# Shaping an antibody Fv against glutaredoxin

The antibody covers a patch of glutaredoxin made of a helix, the turn after it, a strand and an acidic loop.

Target sequence: MNTIVLYTNGGQESDRCRDLLISLNGEFLEYQLDEDFNDRQFRSEFGERAEYPQVAVGYEHIGGLKETLHYLKEEGLI

Starting Fv: VH: QVQLQQSGPRLVRPSQTLSLTCAISGDSVSISSASWSWIRQSPSRGLEWLGRTRYKSEWKNDYAVSVKSRITVNPDTSRNQFTLQLNSVTPEDTALYYCARKKPGQSPALLDYWGQGTLVTVSS VL: QSALTQPASVSGSPGQSITISCTGTSSDVGNPSYVTWYQQHPDKAPKVLLYYVIRRASGVSSRFSGSKSGNTASLTISGLQAEDQADYHCSSLTSSRLVVFGGGTKLTVL

Computed backbone of the complex, before any changes:
Amino acid sequence: MNTIVLYTNGGQESDRCRDLLISLNGEFLEYQLDEDFNDRQFRSEFGERAEYPQVAVGYEHIGGLKETLHYLKEEGLI
Amino acid sequence: QVQLQQSGPRLVRPSQTLSLTCAISGDSVSISSASWSWIRQSPSRGLEWLGRTRYKSEWKNDYAVSVKSRITVNPDTSRNQFTLQLNSVTPEDTALYYCARKKPGQSPALLDYWGQGTLVTVSS
Amino acid sequence: QSALTQPASVSGSPGQSITISCTGTSSDVGNPSYVTWYQQHPDKAPKVLLYYVIRRASGVSSRFSGSKSGNTASLTISGLQAEDQADYHCSSLTSSRLVVFGGGTKLTVL
Repeated sequence: MNTIVLYTNGGQESDRCRDLLISLNGEFLEYQLDEDFNDRQFRSEFGERAEYPQVAVGYEHIGGLKETLHYLKEEGLI
Repeated sequence: QVQLQQSGPRLVRPSQTLSLTCAISGDSVSISSASWSWIRQSPSRGLEWLGRTRYKSEWKNDYAVSVKSRITVNPDTSRNQFTLQLNSVTPEDTALYYCARKKPGQSPALLDYWGQGTLVTVSS
Repeated sequence: QSALTQPASVSGSPGQSITISCTGTSSDVGNPSYVTWYQQHPDKAPKVLLYYVIRRASGVSSRFSGSKSGNTASLTISGLQAEDQADYHCSSLTSSRLVVFGGGTKLTVL
């Protein structure tokens, strides 16, 4: 399985997505706004209208919490 | 395998500057996206995080409020190491000093590799 | 001065379970999901046991488990063994992302 990467800010959706990934088996990486990247880098990677959080798997952008739940269900991980 | 090797003087006089070095092998101070911390430990205060340096496009530092006015953490990319400078020390700065790494992309509070520790005594 | 409060000591007999608490002492303690637990034997550097409250570091026995409720995180050691005698430290982040440690807990195995 490709590595799951989570990009977060301090918002509630970011916290919920982190807690979802914490509950799973397997490793994930977390990068935080203003610690590991800035908002300009985030917009460059995910688009000007992107919202927090963002999840990527390998080179594929999955999306936010809802899209991540869908991805995990389709992969049989939840 | 990442290893952190500490060096520096073990006796420092009051009012002087405490300087310690943490040499890194198996990783790069500038490229790994890790952050590099100093922590100290004493019987009276337990573990106390002092500060860190990290590289993300530029060097950034964060320091504990209790020492912010006296501390500097500096990277040295040419020697693949980072240093602690603590100015104007008093006997209350006597402690066992550790350096440690936060692994890139892991929990922000996770210090996964620690140096061996250096006991520093501040005394006349 | 720790932002995190731990009991100073706990004890238990071999085979029993014990729990060590770690409670935030300030509203500035950040997201509790960052609580990390370290084990420290005499004359050794701390070694990570748990991170993200519940996740075990590589090679850590499943006898070590974590939980949280409100502003308190807990480390539970089941099936207590003599080698578990050590100091245990919790850490987390402040809201401004500075690292903080609890005062530490000395575990004695009777």

Antibody residues are marked heavy or light, and all others belong to the target. Numbering runs sequentially along each chain. Each mutant is built on and compared with the template, the best design so far. All structures and binding effects are computed estimates that experiments would have to confirm.

## Heavy Pro108Ser/light Arg55Ile

Problem: Is predicted binding better after heavy Pro108Ser/light Arg55Ile, or not?

Solution: No, it's worse. Light Arg55 hydrogen-bonds to the backbone of target Leu21, Ile22, Leu24 and Gly26, where the helix ends, and rests against Ile22 and Phe28. Isoleucine only grazes Asn25 and Gly26. Heavy Ser108 trades proline's packing against Gln32 for a hydrogen bond to Glu35, apparently too little compensation.

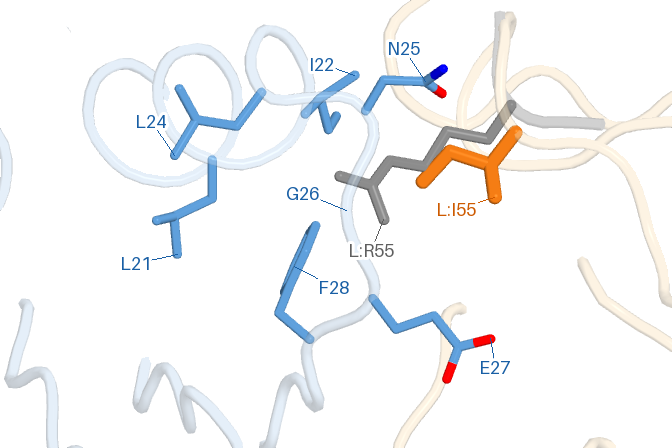
Light Arg55Ile near target Ile22, Asn25 and Gly26, with the old side chain gray, the new one orange and target residues blue. In every panel, a dashed line is a polar contact in that particular model; the text goes by what most predictions agree on, which may be fewer bonds.

## Light Tyr34Arg/Arg55Phe

Problem: Would light Tyr34Arg/Arg55Phe make the binder better?

Solution: Probably not; it looks far worse. In the template, light Tyr34 hydrogen-bonds to target Arg18, Glu30 and Gln32, while light Arg55 holds the helix end. With both replaced, the antibody cannot be placed reliably, so its new contacts are unknown.

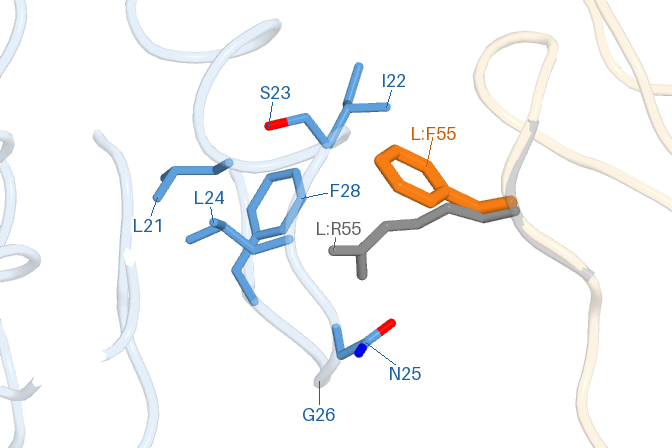
Light Arg55Phe laid onto the template's pose, near target Ile22 and Phe28.

## Heavy Lys56Arg

Problem: Classify the predicted effect of heavy Lys56Arg on affinity: enhancing, neutral, or detrimental?

Solution: Enhancing. Lysine simply lies against target Asp36. Arginine forms a salt bridge with it, hydrogen-bonds to the Glu35 backbone and packs against both. Its broad guanidinium group can donate hydrogen bonds in several directions, which probably suits this acidic loop. This mutant becomes the template.

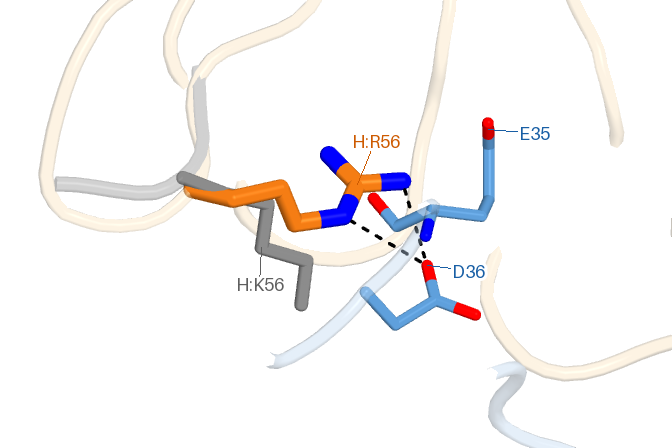
Heavy Lys56Arg beside target Glu35 and Asp36.

## Heavy Gly105Leu/light Arg55Asn

Problem: How would heavy Gly105Leu/light Arg55Asn change the interaction with the target?

Solution: It is predicted to weaken it greatly. Heavy Gly105 makes a backbone-to-backbone hydrogen bond with target Glu30. Leucine might crowd that close approach, and asparagine may fall short of the helix end, but no dependable model of the complex emerges to check either idea.

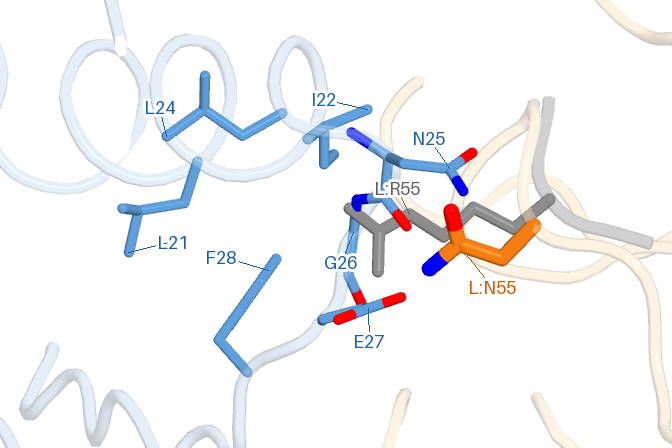
Light Arg55Asn near target Ile22, Leu24 and Gly26.

## Light Arg55Ile/Ala57Gly

Problem: Is modelled binding better after light Arg55Ile/Ala57Gly, or not?

Solution: It's worse. Isoleucine packs against target Ile22, Asn25 and Gly26, but its hydrocarbon side chain cannot replace arginine's hydrogen bonds. Light position 57 makes no lasting contact before or after, so those lost bonds are the likelier cause, though glycine could also loosen the antibody's loop.

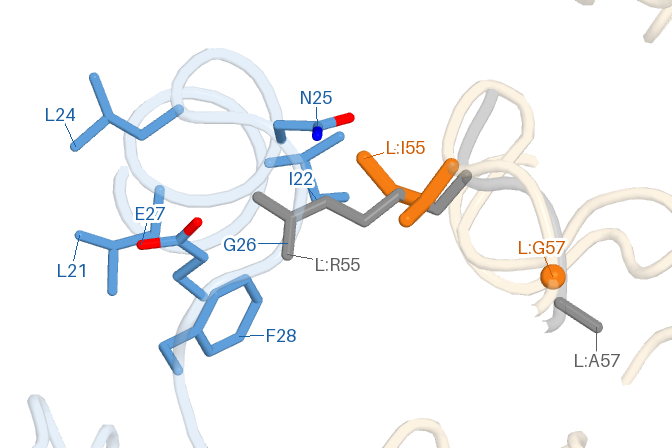
Light Arg55Ile/Ala57Gly with target Ile22, Asn25 and Gly26.

## Light Tyr34Arg

Problem: Would light Tyr34Arg alone improve the binder?

Solution: Probably not; it looks far worse. Arginine keeps a hydrogen bond to target Gln32 but loses tyrosine's bonds and packing with Arg18 and Glu30. It also brings positive charge close to Arg18, which probably repels it. Elsewhere, heavy Gln106 gains a bond to the Phe28 backbone, and light Arg97 leaves Gln32.

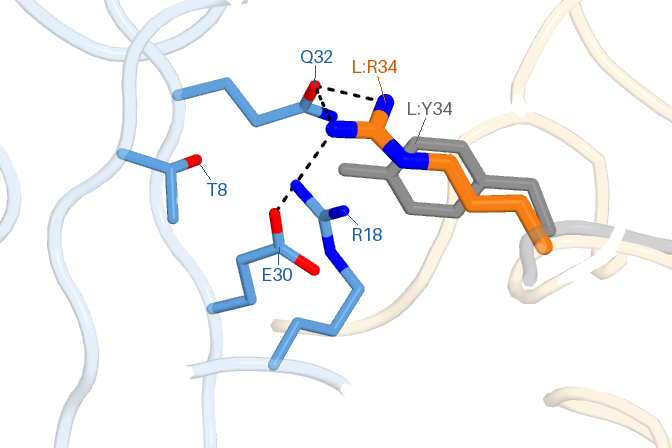
Light Tyr34Arg among target Arg18, Glu30 and Gln32.

## Light Tyr52Val/Arg97Tyr

Problem: Is the computed effect of light Tyr52Val/Arg97Tyr on affinity enhancing, neutral, or detrimental?

Solution: Strongly detrimental. Light Tyr52 nestles against target Arg18, Ile22 and Phe28 and hydrogen-bonds to Glu30, while light Arg97 leans on Gln32. Valine is probably too small to replace the ring, but the mutant's placement is uncertain and neither change can be singled out.

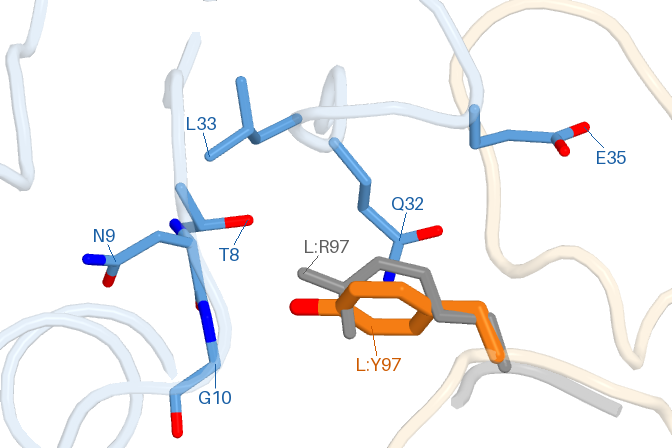
Light Arg97Tyr near target Gln32, Leu33 and Glu35.

## Light Tyr52Phe

Problem: How would light Tyr52Phe change the interaction?

Solution: It would be expected to weaken it. Phenylalanine still sits against target Ile22 and Phe28, but the Glu30 hydrogen bond and Arg18 packing disappear. Only a hydroxyl has been removed, which suggests that this site rewards a polar tip on the ring.

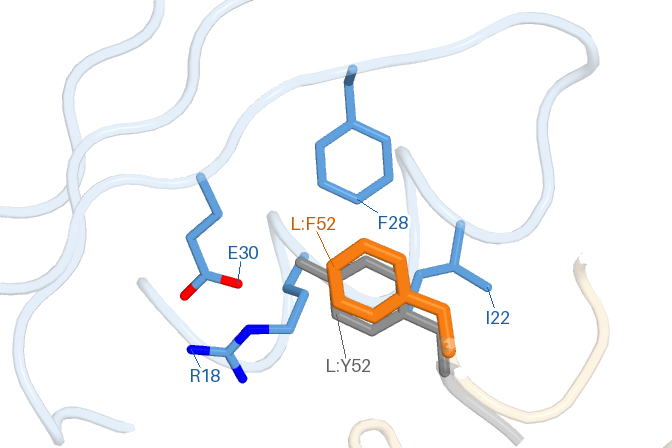
Light Tyr52Phe with target Arg18, Ile22, Phe28 and Glu30.

## Heavy Arg54Glu/light Tyr52Thr

Problem: Is predicted binding better after heavy Arg54Glu/light Tyr52Thr, or not?

Solution: No, it's far worse. Heavy Arg54 forms a salt bridge with target Glu35 and bonds to the backbone of Asp34 and Glu35. Glutamate would face that loop with like charge, while light Thr52 lacks the ring that covers Ile22 and Phe28. Both explanations are inferences, since no trustworthy binding arrangement is found.

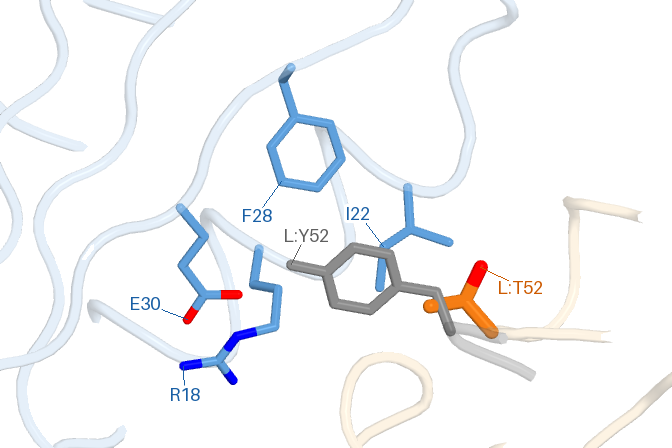
Light Tyr52Thr laid onto the template's pose, near target Ile22, Phe28 and Glu30.

## Light Arg55Asn

Problem: Would light Arg55Asn by itself make the binder better?

Solution: Probably not; it looks much worse. Asparagine merely brushes target Asn25 and Gly26, giving up the backbone hydrogen bonds and the packing against Ile22 and Phe28. Polarity alone seems insufficient without length or positive charge.

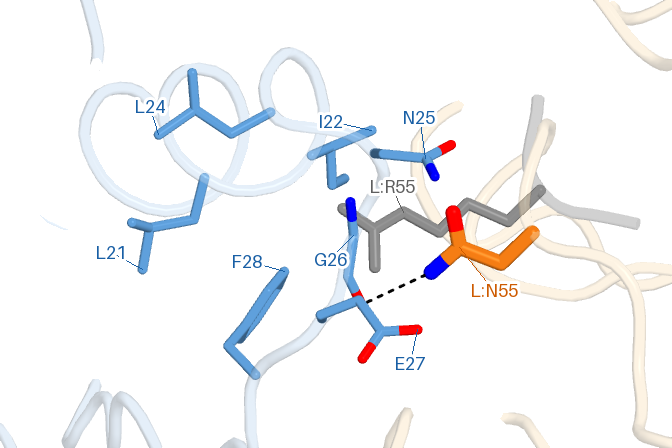
Light Arg55Asn beside target Ile22, Asn25, Gly26 and Phe28.

## Heavy Ser35His

Problem: Classify the modelled effect of heavy Ser35His on affinity: enhancing, neutral, or detrimental?

Solution: Detrimental. Serine hardly reaches target Glu35, and histidine only skims Glu35 and Asp36. However, heavy Arg54 stops packing against Glu35, and heavy Arg56 loses its Asp36 salt bridge and Glu35 backbone bond. The bulky ring probably disturbs these arginines.

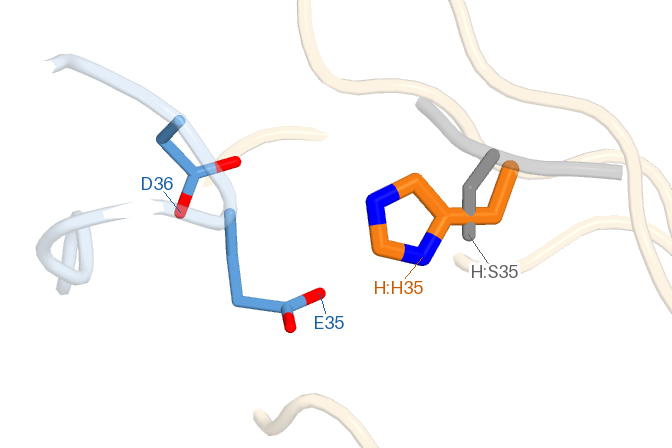
Heavy Ser35His near target Glu35 and Asp36.

## Heavy Ser35Thr/light Arg55Lys

Problem: How would heavy Ser35Thr/light Arg55Lys change the interaction?

Solution: It is predicted to strengthen it. Lysine, long and positive like arginine, keeps the packing and the backbone bonds to target Ile22, Leu24 and Gly26, though not Leu21. Threonine, like serine, scarcely meets Glu35, and light Arg97 loses its Gln32 packing. These contacts don't explain the gain, and neither change can be credited alone. Both enter the template.

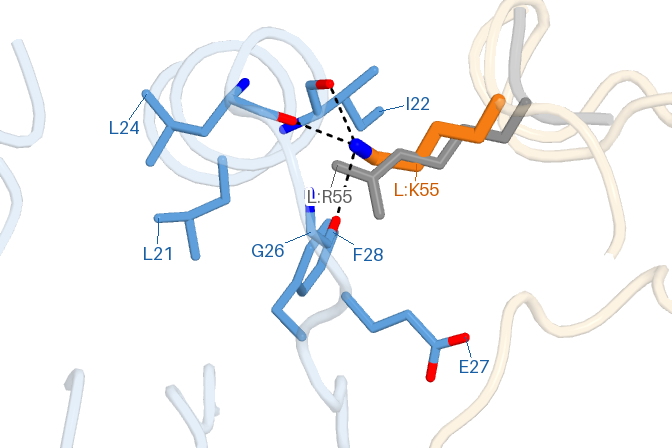
Light Arg55Lys with target Ile22, Leu24 and Gly26.

## Heavy Gly105Ile/light Tyr34Leu

Problem: Is computed binding better after heavy Gly105Ile/light Tyr34Leu, or not?

Solution: It's much worse. Heavy Ile105 lies against target Tyr31 but lacks glycine's backbone bond to Glu30. Light Leu34 retains packing with Arg18 and none of tyrosine's hydrogen bonds. Although light Arg97 returns to Gln32, nonpolar contact appears to be a poor substitute for polar pairing along the strand.

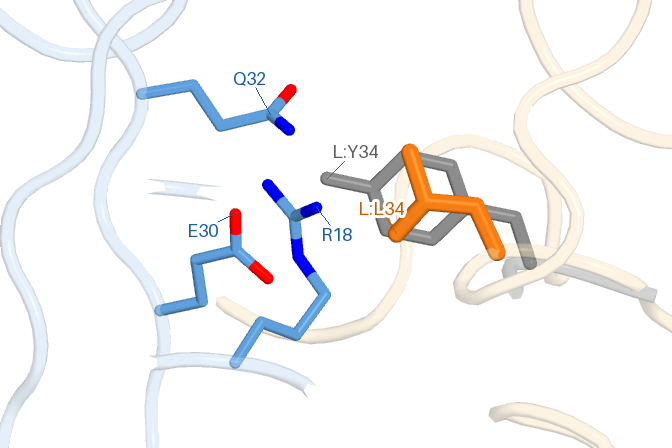
Light Tyr34Leu beside target Arg18, Glu30 and Gln32.

## Heavy Arg56Tyr/light Tyr34Ser

Problem: Would heavy Arg56Tyr/light Tyr34Ser make a better binder?

Solution: Probably not; it looks far worse. Heavy Tyr56 gives up the salt bridge to target Asp36, but bonds to the Asp34 backbone and packs along Asp34 through Phe37. Heavy Arg54 also gains backbone bonds. Light Ser34, however, retains only a faint touch on Arg18. Losing that tyrosine's network plausibly dominates, leaving heavy Tyr56's own effect unknown.

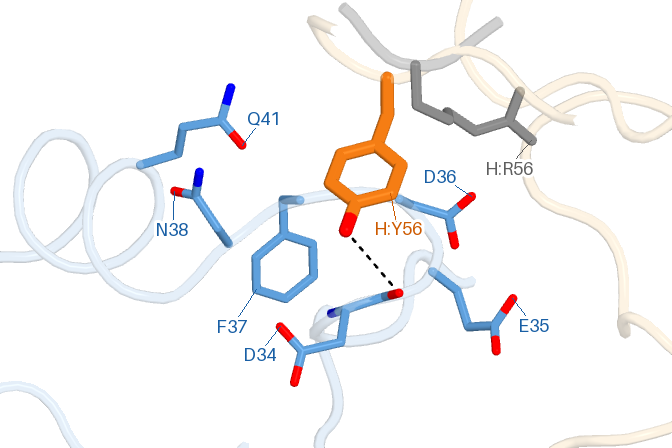
Heavy Arg56Tyr along target Asp34, Glu35, Asp36 and Phe37.

## Heavy Pro104Gln/light Val99Ile

Problem: Is the predicted effect of heavy Pro104Gln/light Val99Ile on affinity enhancing, neutral, or detrimental?

Solution: Enhancing. Proline only grazes target Leu29, whereas glutamine's amide hydrogen-bonds to Asp36. Heavy Arg56 adds a salt bridge to Glu35, light Arg97 regains Gln32, and heavy Asp62 no longer sits near the like-charged Glu35. Light position 99 has no steady contact either way. A better fit to the acidic loop is the likely reason, though the changes are not tested separately. Both are kept.

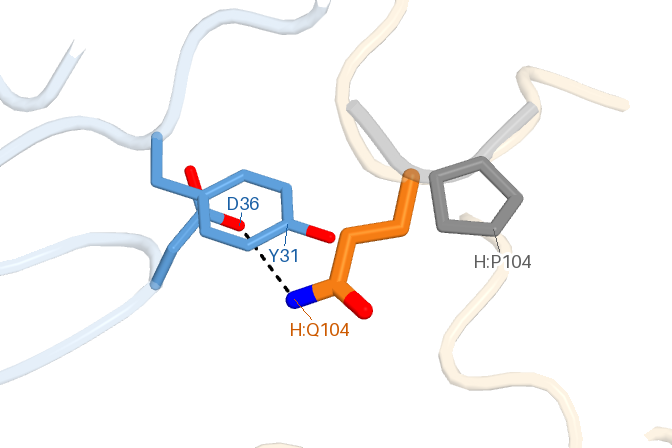
Heavy Pro104Gln with target Tyr31 and Asp36.

## What this target wants from a binder

The best design combines heavy Ser35Thr/Lys56Arg/Pro104Gln with light Arg55Lys/Val99Ile and is predicted to be far better than the starting Fv.

Final sequence: VH: QVQLQQSGPRLVRPSQTLSLTCAISGDSVSISSATWSWIRQSPSRGLEWLGRTRYRSEWKNDYAVSVKSRITVNPDTSRNQFTLQLNSVTPEDTALYYCARKKQGQSPALLDYWGQGTLVTVSS VL: QSALTQPASVSGSPGQSITISCTGTSSDVGNPSYVTWYQQHPDKAPKVLLYYVIKRASGVSSRFSGSKSGNTASLTISGLQAEDQADYHCSSLTSSRLIVFGGGTKLTVL

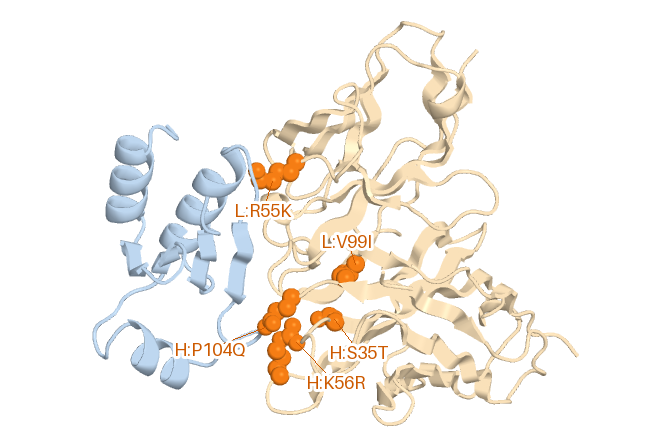
The final complex, with the target pale blue, the binder pale orange and side chains that differ from the start as orange spheres.

Across the helix and strand, the predictions favor tyrosines at light 34 and 52, whose rings pack against the target while their hydroxyls reach Glu30. At the helix end they favor a long, positive donor at light 55, lysine or arginine, to engage the target backbone. Heavy Gly105 pairs with the strand and seems worth keeping, although it is only ever replaced alongside other changes.

At the acidic loop, the predictions favor positive charges and hydrogen-bond donors: heavy Arg56 most clearly, accompanied by heavy Arg54 and heavy Gln104, with a small serine or threonine at heavy 35.

They disfavor arginine at light 34 beside target Arg18, the loss of either tyrosine's hydrogen bonds, short or nonpolar residues at light 55, and histidine's bulk at heavy 35. Negative charge facing Glu35 is probably best avoided too.